How does a small helical protein grip a surface made mostly of loops, where nonpolar patches lie among histidines and charged side chains? It must cover the greasy parts without stranding polar groups away from water. That is the problem this site on a Proteinivorax phosphoesterase poses for our 93-residue minibinder.

Target sequence: MSTKIIVLSDTHGDKRFLKEAVHLLKGKDLLIHLGDNYDDFLWLVNQTNIKGYAVKGNCDPYSNANEVEVIQIEGIKIMLTHGHNYGVKSGLLNLLYCGLEKDADIVLFGHTHVNHKEVSQEVTLLNPGSPVLPRGGTSSYGIITVDGRDFSCEIKK

Starting binder: QLLSNASESLFEFVYERFPDIISAFIENFLGRIPAGWFESEEGREALADYRDDLADGYKEEMSEEEYNELKSLSAEEFLELLLAVYIKIKAEQ

Computed backbone of the complex, before any changes:
């Protein structure tokens, strides 16, 4: 049995996408939302009762959510951040160091609206992009599949 | 665009391409944040980031002049543009 996670970020209150996302959540075990906006996560949970985790973004000042979360899914440690506090628009080095300090297997980030996946020093850095406001590219979201200590990450378009 | 000094070209581009997202952005904050938040350092940074996300996300759909103008707006000028666009959107509903 594997755990199937959908990862959303930078949904910016787009009601058309959020209604479509209700259908994307079918067959998924967990929702992760990386902020902008945290209320989009709350709405999706209310509509579907899916379990999930979320952090707030730079456009979520009204939220009491944490800016960083570290979670454990089966044998995999995942760090969640929107990324705005780590300078991710200028490079990923600070984010990588934070992931290494937390012993994370995966670091999820958003903010740039550019989907991205790379592995550095055995840390997988994944940005799902934005399904509604992609920067210079295609609308996207992420899927993580966890099976014990094995995992895969993919960007879906 | 009575509230904004942005060019008519930029105003019309934003109004035509971003109406749902602009409405959602403004409406997410109405009645939900402390007074003066947009004037704070944190609020100005959030506005500048949102401005840059819109500009860079749609760079290939705007003229170089529109892109450069949008990127050059201060946080306050950008908020004024968004409010002007929002008012036009609501007046036409």
């Amino acid at each position: 049995m594997s755990t199937k996670i959908i990862v959303l970020s930078d949904t910016h209150g787009d009601k058309r996408f959020l209604k479509e996302a209700v259908h994307l959540l079918k067959g998924k075990d967990l929702l992760i939302h990386l902020g902008d906006n945290y209320d989009d996560f709350l709405w999706l949970v209310n509509q579907t009762n899916i379990k999930g985790y979320a952090v707030k973004g730079n456009c979520d000042p009204y939220s009491n959510a944490n800016e960083v979360e570290v979670i454990q899914i089966e044998g995999i440690k995942i760090m969640l951040t929107h990324g705005h506090n780590y300078g991710v628009k200028s490079g990923l080095l600070n984010l990588l160091y934070c992931g290494l300090e937390k012993d994370a297997d995966i670091v999820l980030f958003g903010h740039t609206h550019v989907n991205h996946k790379e592995v550095s020093q055995e840390v997988t850095l994944l940005n799902p992009g934005s399904p509604v406001l992609p920067r210079g590219g295609t609308s996207s979201y992420g899927i993580i599949t966890v099976d014990g200590r094995d995992f895969s990450c993919e960007i879906k378009k | 665009q009575l509230l904004s000094n942005a060019s008519e070209s930029l105003f019309e581009f934003v109004y035509e391409r971003f109406p749902d997202i602009i409405s959602a952005f403004i409406e997410n904050f109405l009645g939900r944040i402390p007074a003066g938040w947009f004037e704070s350092e944190e609020g100005r940074e959030a506005l500048a980031d949102y401005r840059d996300d819109l500009a860079d996300g749609y760079k290939e759909e705007m003229s170089e002049e529109e892109y450069n103008e949008l990127k050059s707006l201060s946080a306050e000028e950008f908020l004024e543009l968004l409010l002007a666009v929002y008012i036009k959107i609501k007046a036409e509903q």

All structures and outcomes here are computed, and none has been checked by experiment. Each variant carries substitutions in the binder, made on the best design so far.

## Position 54

Does L54Y undermine what the starting design already does well?

Result: Yes, predicted binding weakens. Binder Leu54, in helix 2, rests against target Leu133, while tyrosine yields no reliable bound model. The larger, more polar ring probably fits this aliphatic contact poorly, and leucine stays.

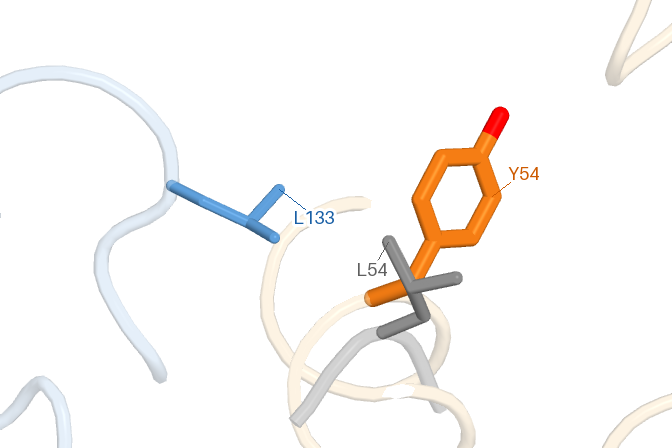
L54Y beside target Leu133, with the old side chain gray, the new one orange and target residues blue. Here and below, any dashes link polar atoms that lie close in one sampled model; the text counts only contacts that most of the models share.

## Positions 20 and 29

What does D20S+F29V do to binding strength?

Result: It is predicted to decrease. In helix 1, binder Asp20 grazes target Arg16, and binder Phe29 covers target Cys59 and Pro61. The variant cannot be placed with confidence. Valine may be too short for that patch, though either substitution could be responsible. Neither is kept.

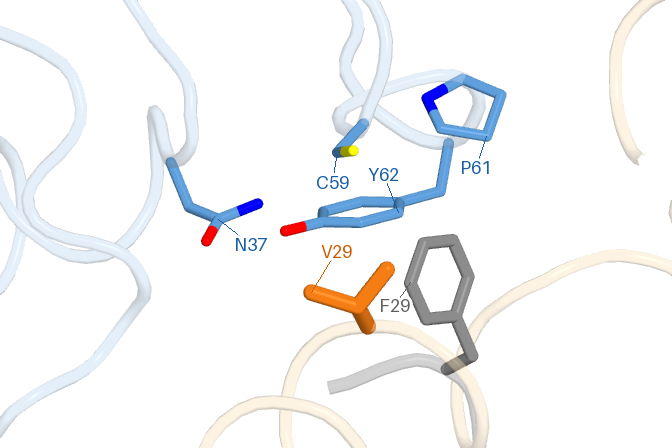
F29V near target Cys59, Pro61 and Tyr62.

## Position 57

Would you call G57E a gain or a loss?

Result: A large predicted loss. Binder Gly57, in helix 2, skims target Pro134, Arg135 and Gly136. Glutamate gives no dependable complex despite the nearby arginine, perhaps because a long side chain crowds this loop. Glycine stays.

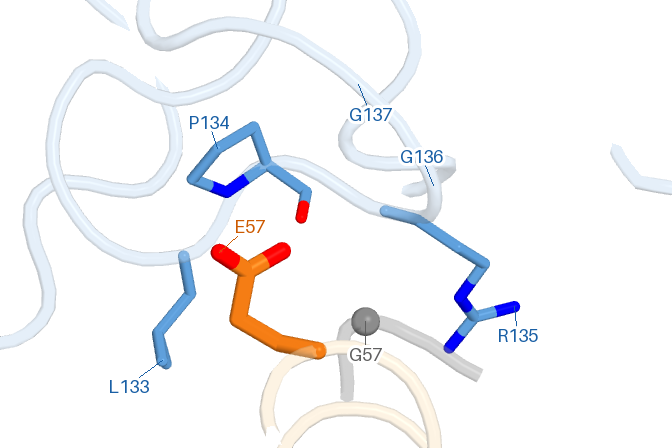
G57E beside the target loop from Leu133 to Gly137.

## Position 21

Does I21V undermine the best design so far?

Result: No, it keeps pace in the prediction. Binder Ile21 lightly touches target Asp14, Val132 and Leu133, while valine settles against Asp14. The shorter side chain seems tolerated but is not adopted.

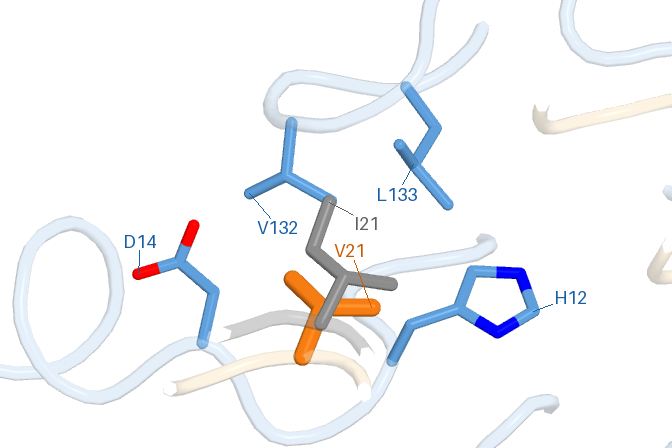
I21V among target Asp14, Val132 and Leu133.

## Position 32

How does R32Q affect binding strength?

Result: Computed binding weakens. Arg32, in a binder loop, forms a salt bridge with target Asp39 and lies against target Tyr62. Neutral glutamine cannot make that ion pair, which may explain why no convincing pose emerges. Arginine stays.

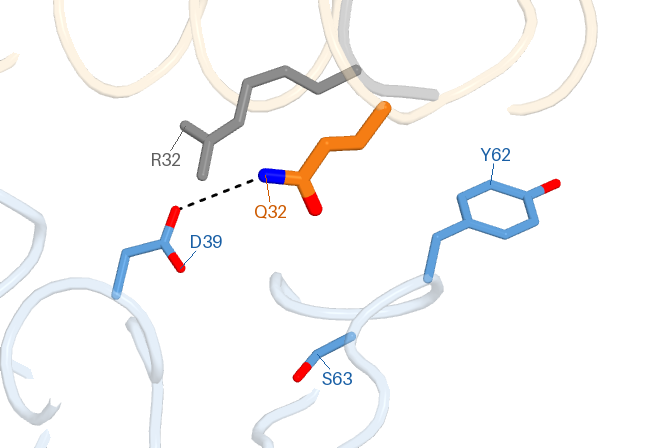
R32Q near target Asp39 and Tyr62.

## Position 49

Is D49S a gain or a loss, in your view?

Result: Seemingly a wash, as modelled. Binder Asp49, in helix 2, leans on target His111, whereas serine only brushes target Asn58, Lys89 and His111. Binder Tyr58 gains a hydrogen bond to the backbone of target Val132, possibly compensating. Aspartate is retained.

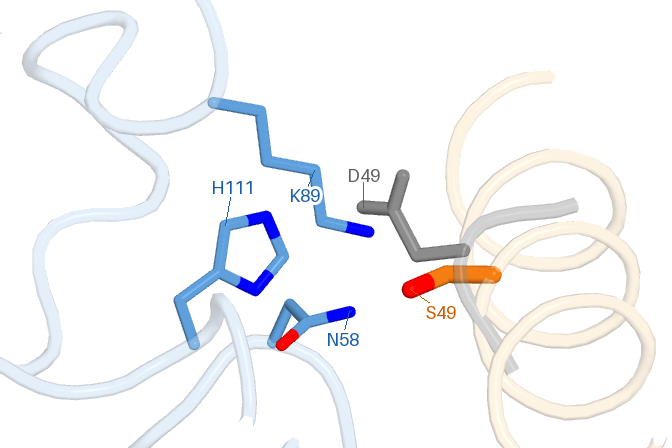
D49S among target Asn58, Lys89 and His111.

## Threonine at 49

Does D49T undercut the existing interface?

Result: Yes, binding is predicted to suffer. Where binder Asp49 meets target His111, threonine leaves the pose uncertain. Since serine is tolerated, branching near the backbone is a likelier cause than lost charge. Threonine is dropped.

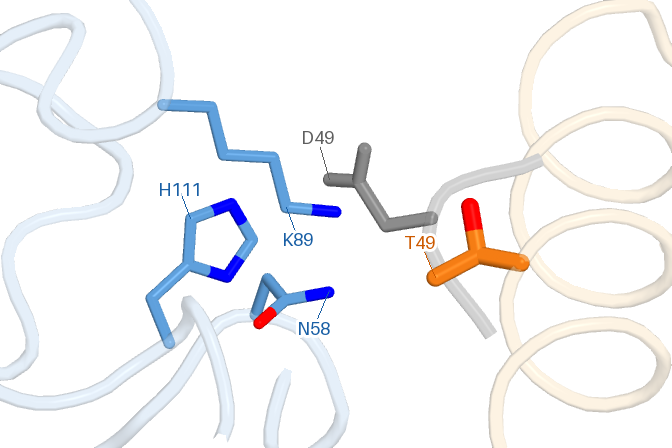
D49T with target Asn58, Lys89 and His111.

## Positions 25 and 49

What is the impact of F25Y+D49L?

Result: Predicted binding strength decreases. Binder Phe25 just reaches target Cys59, and binder Asp49 contacts target His111; with both replaced, no trustworthy complex appears. Leucine may be ill suited to the polar surroundings of position 49, but we cannot separate its effect from tyrosine's. Both are discarded.

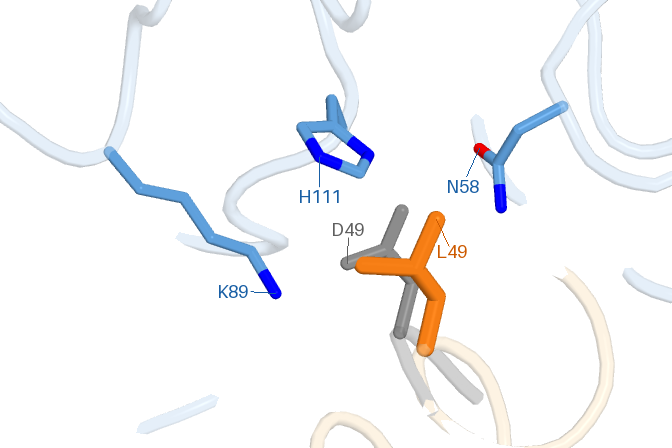
D49L near target Asn58, Lys89 and His111.

## Position 50

Would you expect a gain or a loss from Y50F?

Result: A predicted gain. Binder Tyr50, in helix 2, presses on target His12, while phenylalanine only grazes target His12 and Leu133. Elsewhere, binder Asp20 and Ile21 pick up target Lys15 and Asp14 respectively, and binder Tyr58 hydrogen-bonds to the backbone of target Val132. Binder Asp53 loses its salt bridge to target Lys89. Removing the hydroxyl may let the helices seat differently. Y50F is carried forward.

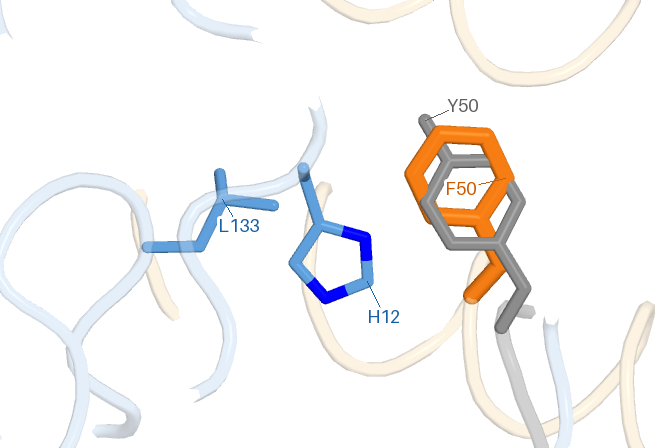
Y50F beside target His12 and Leu133.

## Position 25

Does F25L undermine the best design so far?

Result: Yes, severely, in the prediction. Binder Phe25 now sits against target Cys59, but leucine makes no lasting target contact. Although binder Phe50 gains packing against target His12, the ring's reach at position 25 appears to matter more. Phe25 stays.

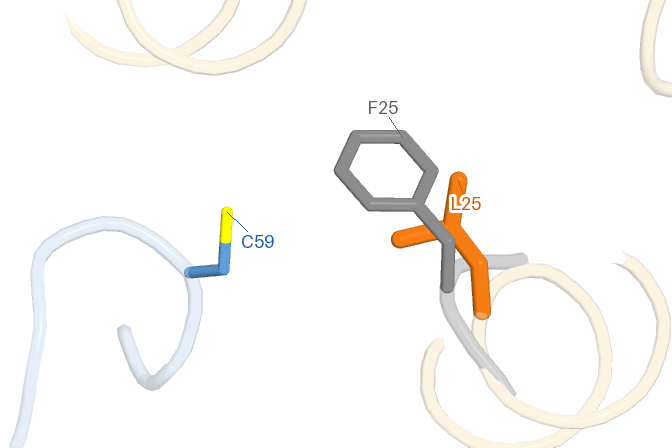
F25L near target Cys59.

## Leucine at 57

What happens to binding strength with G57L?

Result: It is predicted to fall sharply. Binder Gly57 hardly meets target Pro134, while leucine packs against target Leu133 and Pro134. Yet binder Asp20, Phe25 and Leu54 lose their respective contacts with target Lys15, Cys59 and Leu133. The added bulk may prop the interface open, and it is not kept.

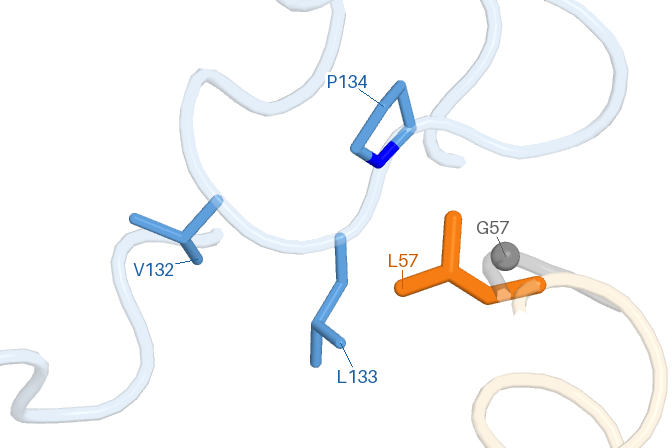
G57L against target Val132, Leu133 and Pro134.

## Position 71

Is K71L a gain or a loss?

Result: Neither, by the prediction. Binder Lys71, in helix 3, lies near the similarly charged target Arg135, and leucine has no persistent target contact. Any repulsion relieved seems unimportant, so lysine remains.

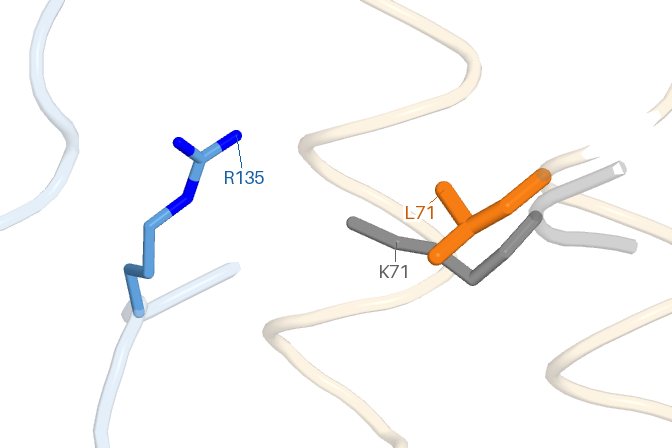
K71L and target Arg135.

## Positions 50 and 57

Does F50V+G57F erode what the binder does well?

Result: Yes, predicted binding is far weaker. Binder Phe50 lightly contacts target His12 and Leu133, and binder Gly57 skims target Pro134. The variant has no reliable placement. Crowding at 57 would fit the earlier results, though losing the ring at 50 may contribute. Neither substitution survives.

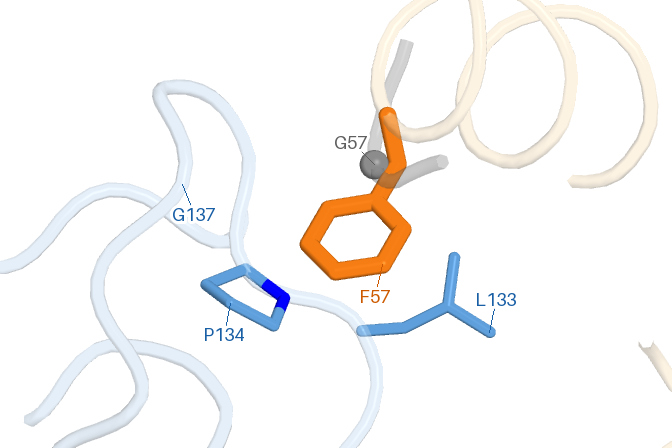
G57F beside target Leu133, Pro134 and Gly137.

## Positions 20 and 24

How does D20E+A24V change binding strength?

Result: Modelled binding weakens. Binder Glu20 keeps aspartate's contact with target Lys15 and adds a hydrogen bond to its backbone, but approaches the negative target Asp14. Binder Val24, like alanine, rests on target Gly13, and binder Asp49 gains a hydrogen bond to target Asn58. Repulsion or crowding may outweigh the new bonds. The pair is dropped.

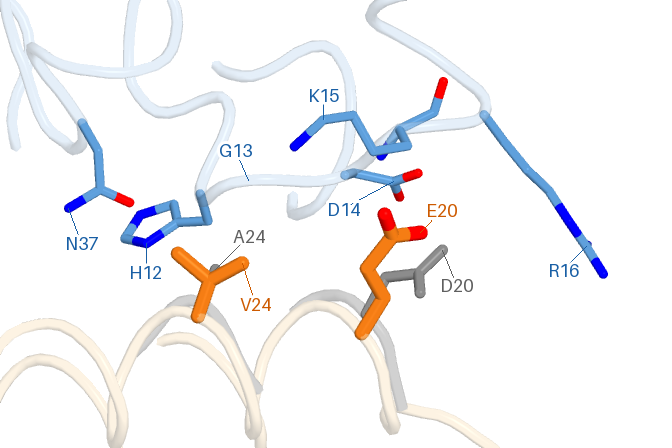
D20E+A24V near target Gly13, Asp14 and Lys15.

## Position 29

Would you judge F29M a gain or a loss?

Result: A computed gain. Binder Met29 covers target Cys59 and Pro61, as phenylalanine does. Binder Asp49 gains a hydrogen bond to target Asn58, and binder Phe50 settles onto target His12. A long, flexible side chain may fill this patch while letting helix 2 adjust. F29M is carried forward.

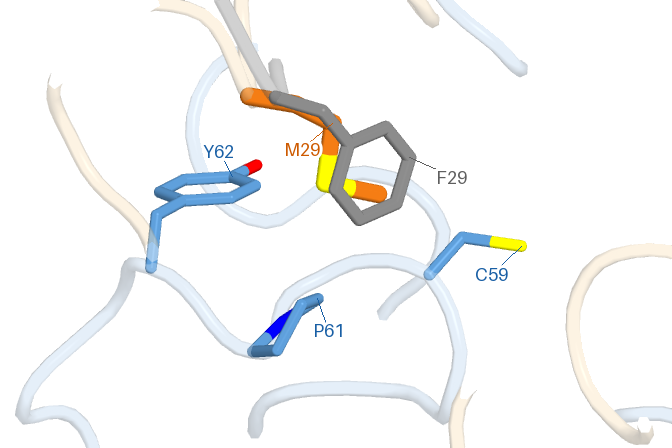
F29M with target Cys59, Pro61 and Tyr62.

## Positions 19 and 57

Does P19E+G57A undermine the best design so far?

Result: No, it is predicted to build on it. Binder position 19 has no stable target contact before or after. Binder Gly57 only brushes target Leu133 and Pro134, whereas alanine packs against Leu133. Binder Asp49 gains contact with target His111, while binder Tyr58 loses its hydrogen bond to target Val132. A methyl group may fit where larger groups crowd, but no variant isolates it. Both substitutions are kept.

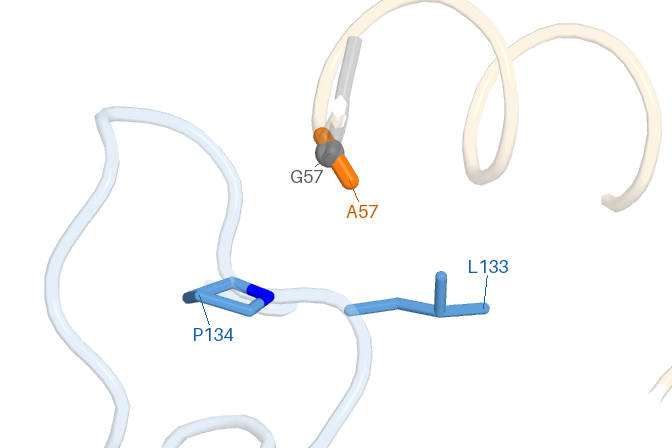
G57A beside target Leu133 and Pro134.

## Position 24

What effect does A24E have on binding strength?

Result: Predicted binding drops steeply. Binder Ala24 lies against target Gly13. Glutamate keeps that contact and forms a salt bridge with target Lys15, but it nears target Asp40, and binder Asp20 loses its hold on Lys15. Repulsion and bulk probably cost more than the ion pair returns. Alanine stays.

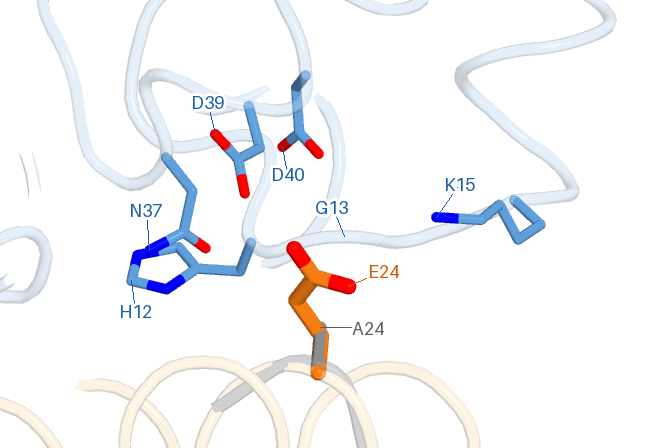
A24E among target Gly13, Lys15 and Asp40.

## Position 28

Is N28L, to your mind, a gain or a loss?

Result: A predicted loss. Binder Asn28 and its replacement both contact target Tyr62. Binder Asp20 trades target Lys15 for a salt bridge with target Arg16, and binder Ile21 gains target Val132. However, binder Phe25 loses target Cys59 and binder Met29 loses target Pro61, suggesting an unhelpful shift of helix 1. Asparagine stays.

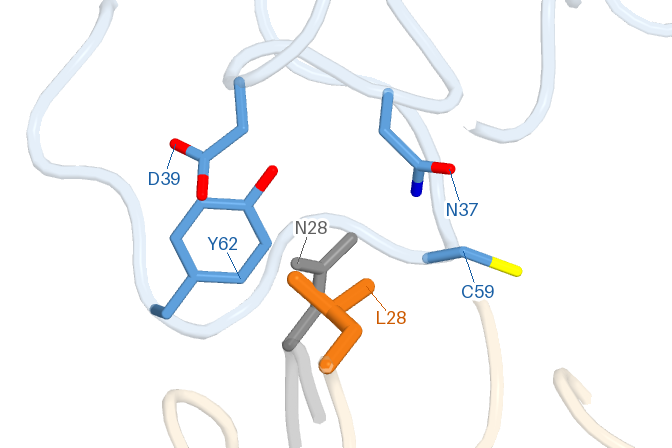
N28L near target Cys59 and Tyr62.

## What the target wants

The best design overall carries P19E+F29M+Y50F+G57A. It is predicted to bind far better than the start, with a confidently modelled interface.

Final binder: QLLSNASESLFEFVYERFEDIISAFIENMLGRIPAGWFESEEGREALADFRDDLADAYKEEMSEEEYNELKSLSAEEFLELLLAVYIKIKAEQ

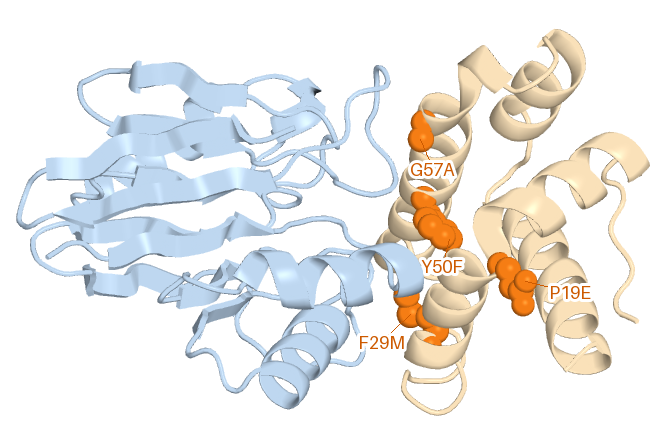
The final complex, with the target pale blue, the binder pale orange and side chains that differ from the start as orange spheres.

The predictions favor broad nonpolar cover over target Cys59, Pro61 and Tyr62. The binder supplies it with an aromatic Phe25, a flexible Met29, and Ile33 and Trp37 in the following loop. Alongside, binder Asn28 is preferred to leucine, and binder Arg32 offers a positive charge to target Asp39.

On helix 2, they favor binder Phe50 against target His12, with binder Leu54 and Ala57 against target Leu133. Acidic side chains meet the polar groups: binder Asp49 engages target Asn58, Lys89 and His111, although serine is tolerated there in the starting design. Binder Asp53 hydrogen-bonds to target His113, and binder Asp56 pairs with target Arg135.

The predictions also favor small side chains at binder positions 24 and 57, where the helices pass close to target loops. They argue against bulk or negative charge there, against threonine at 49 or tyrosine at 54, and against giving up the ring at 25 or the arginine at 32.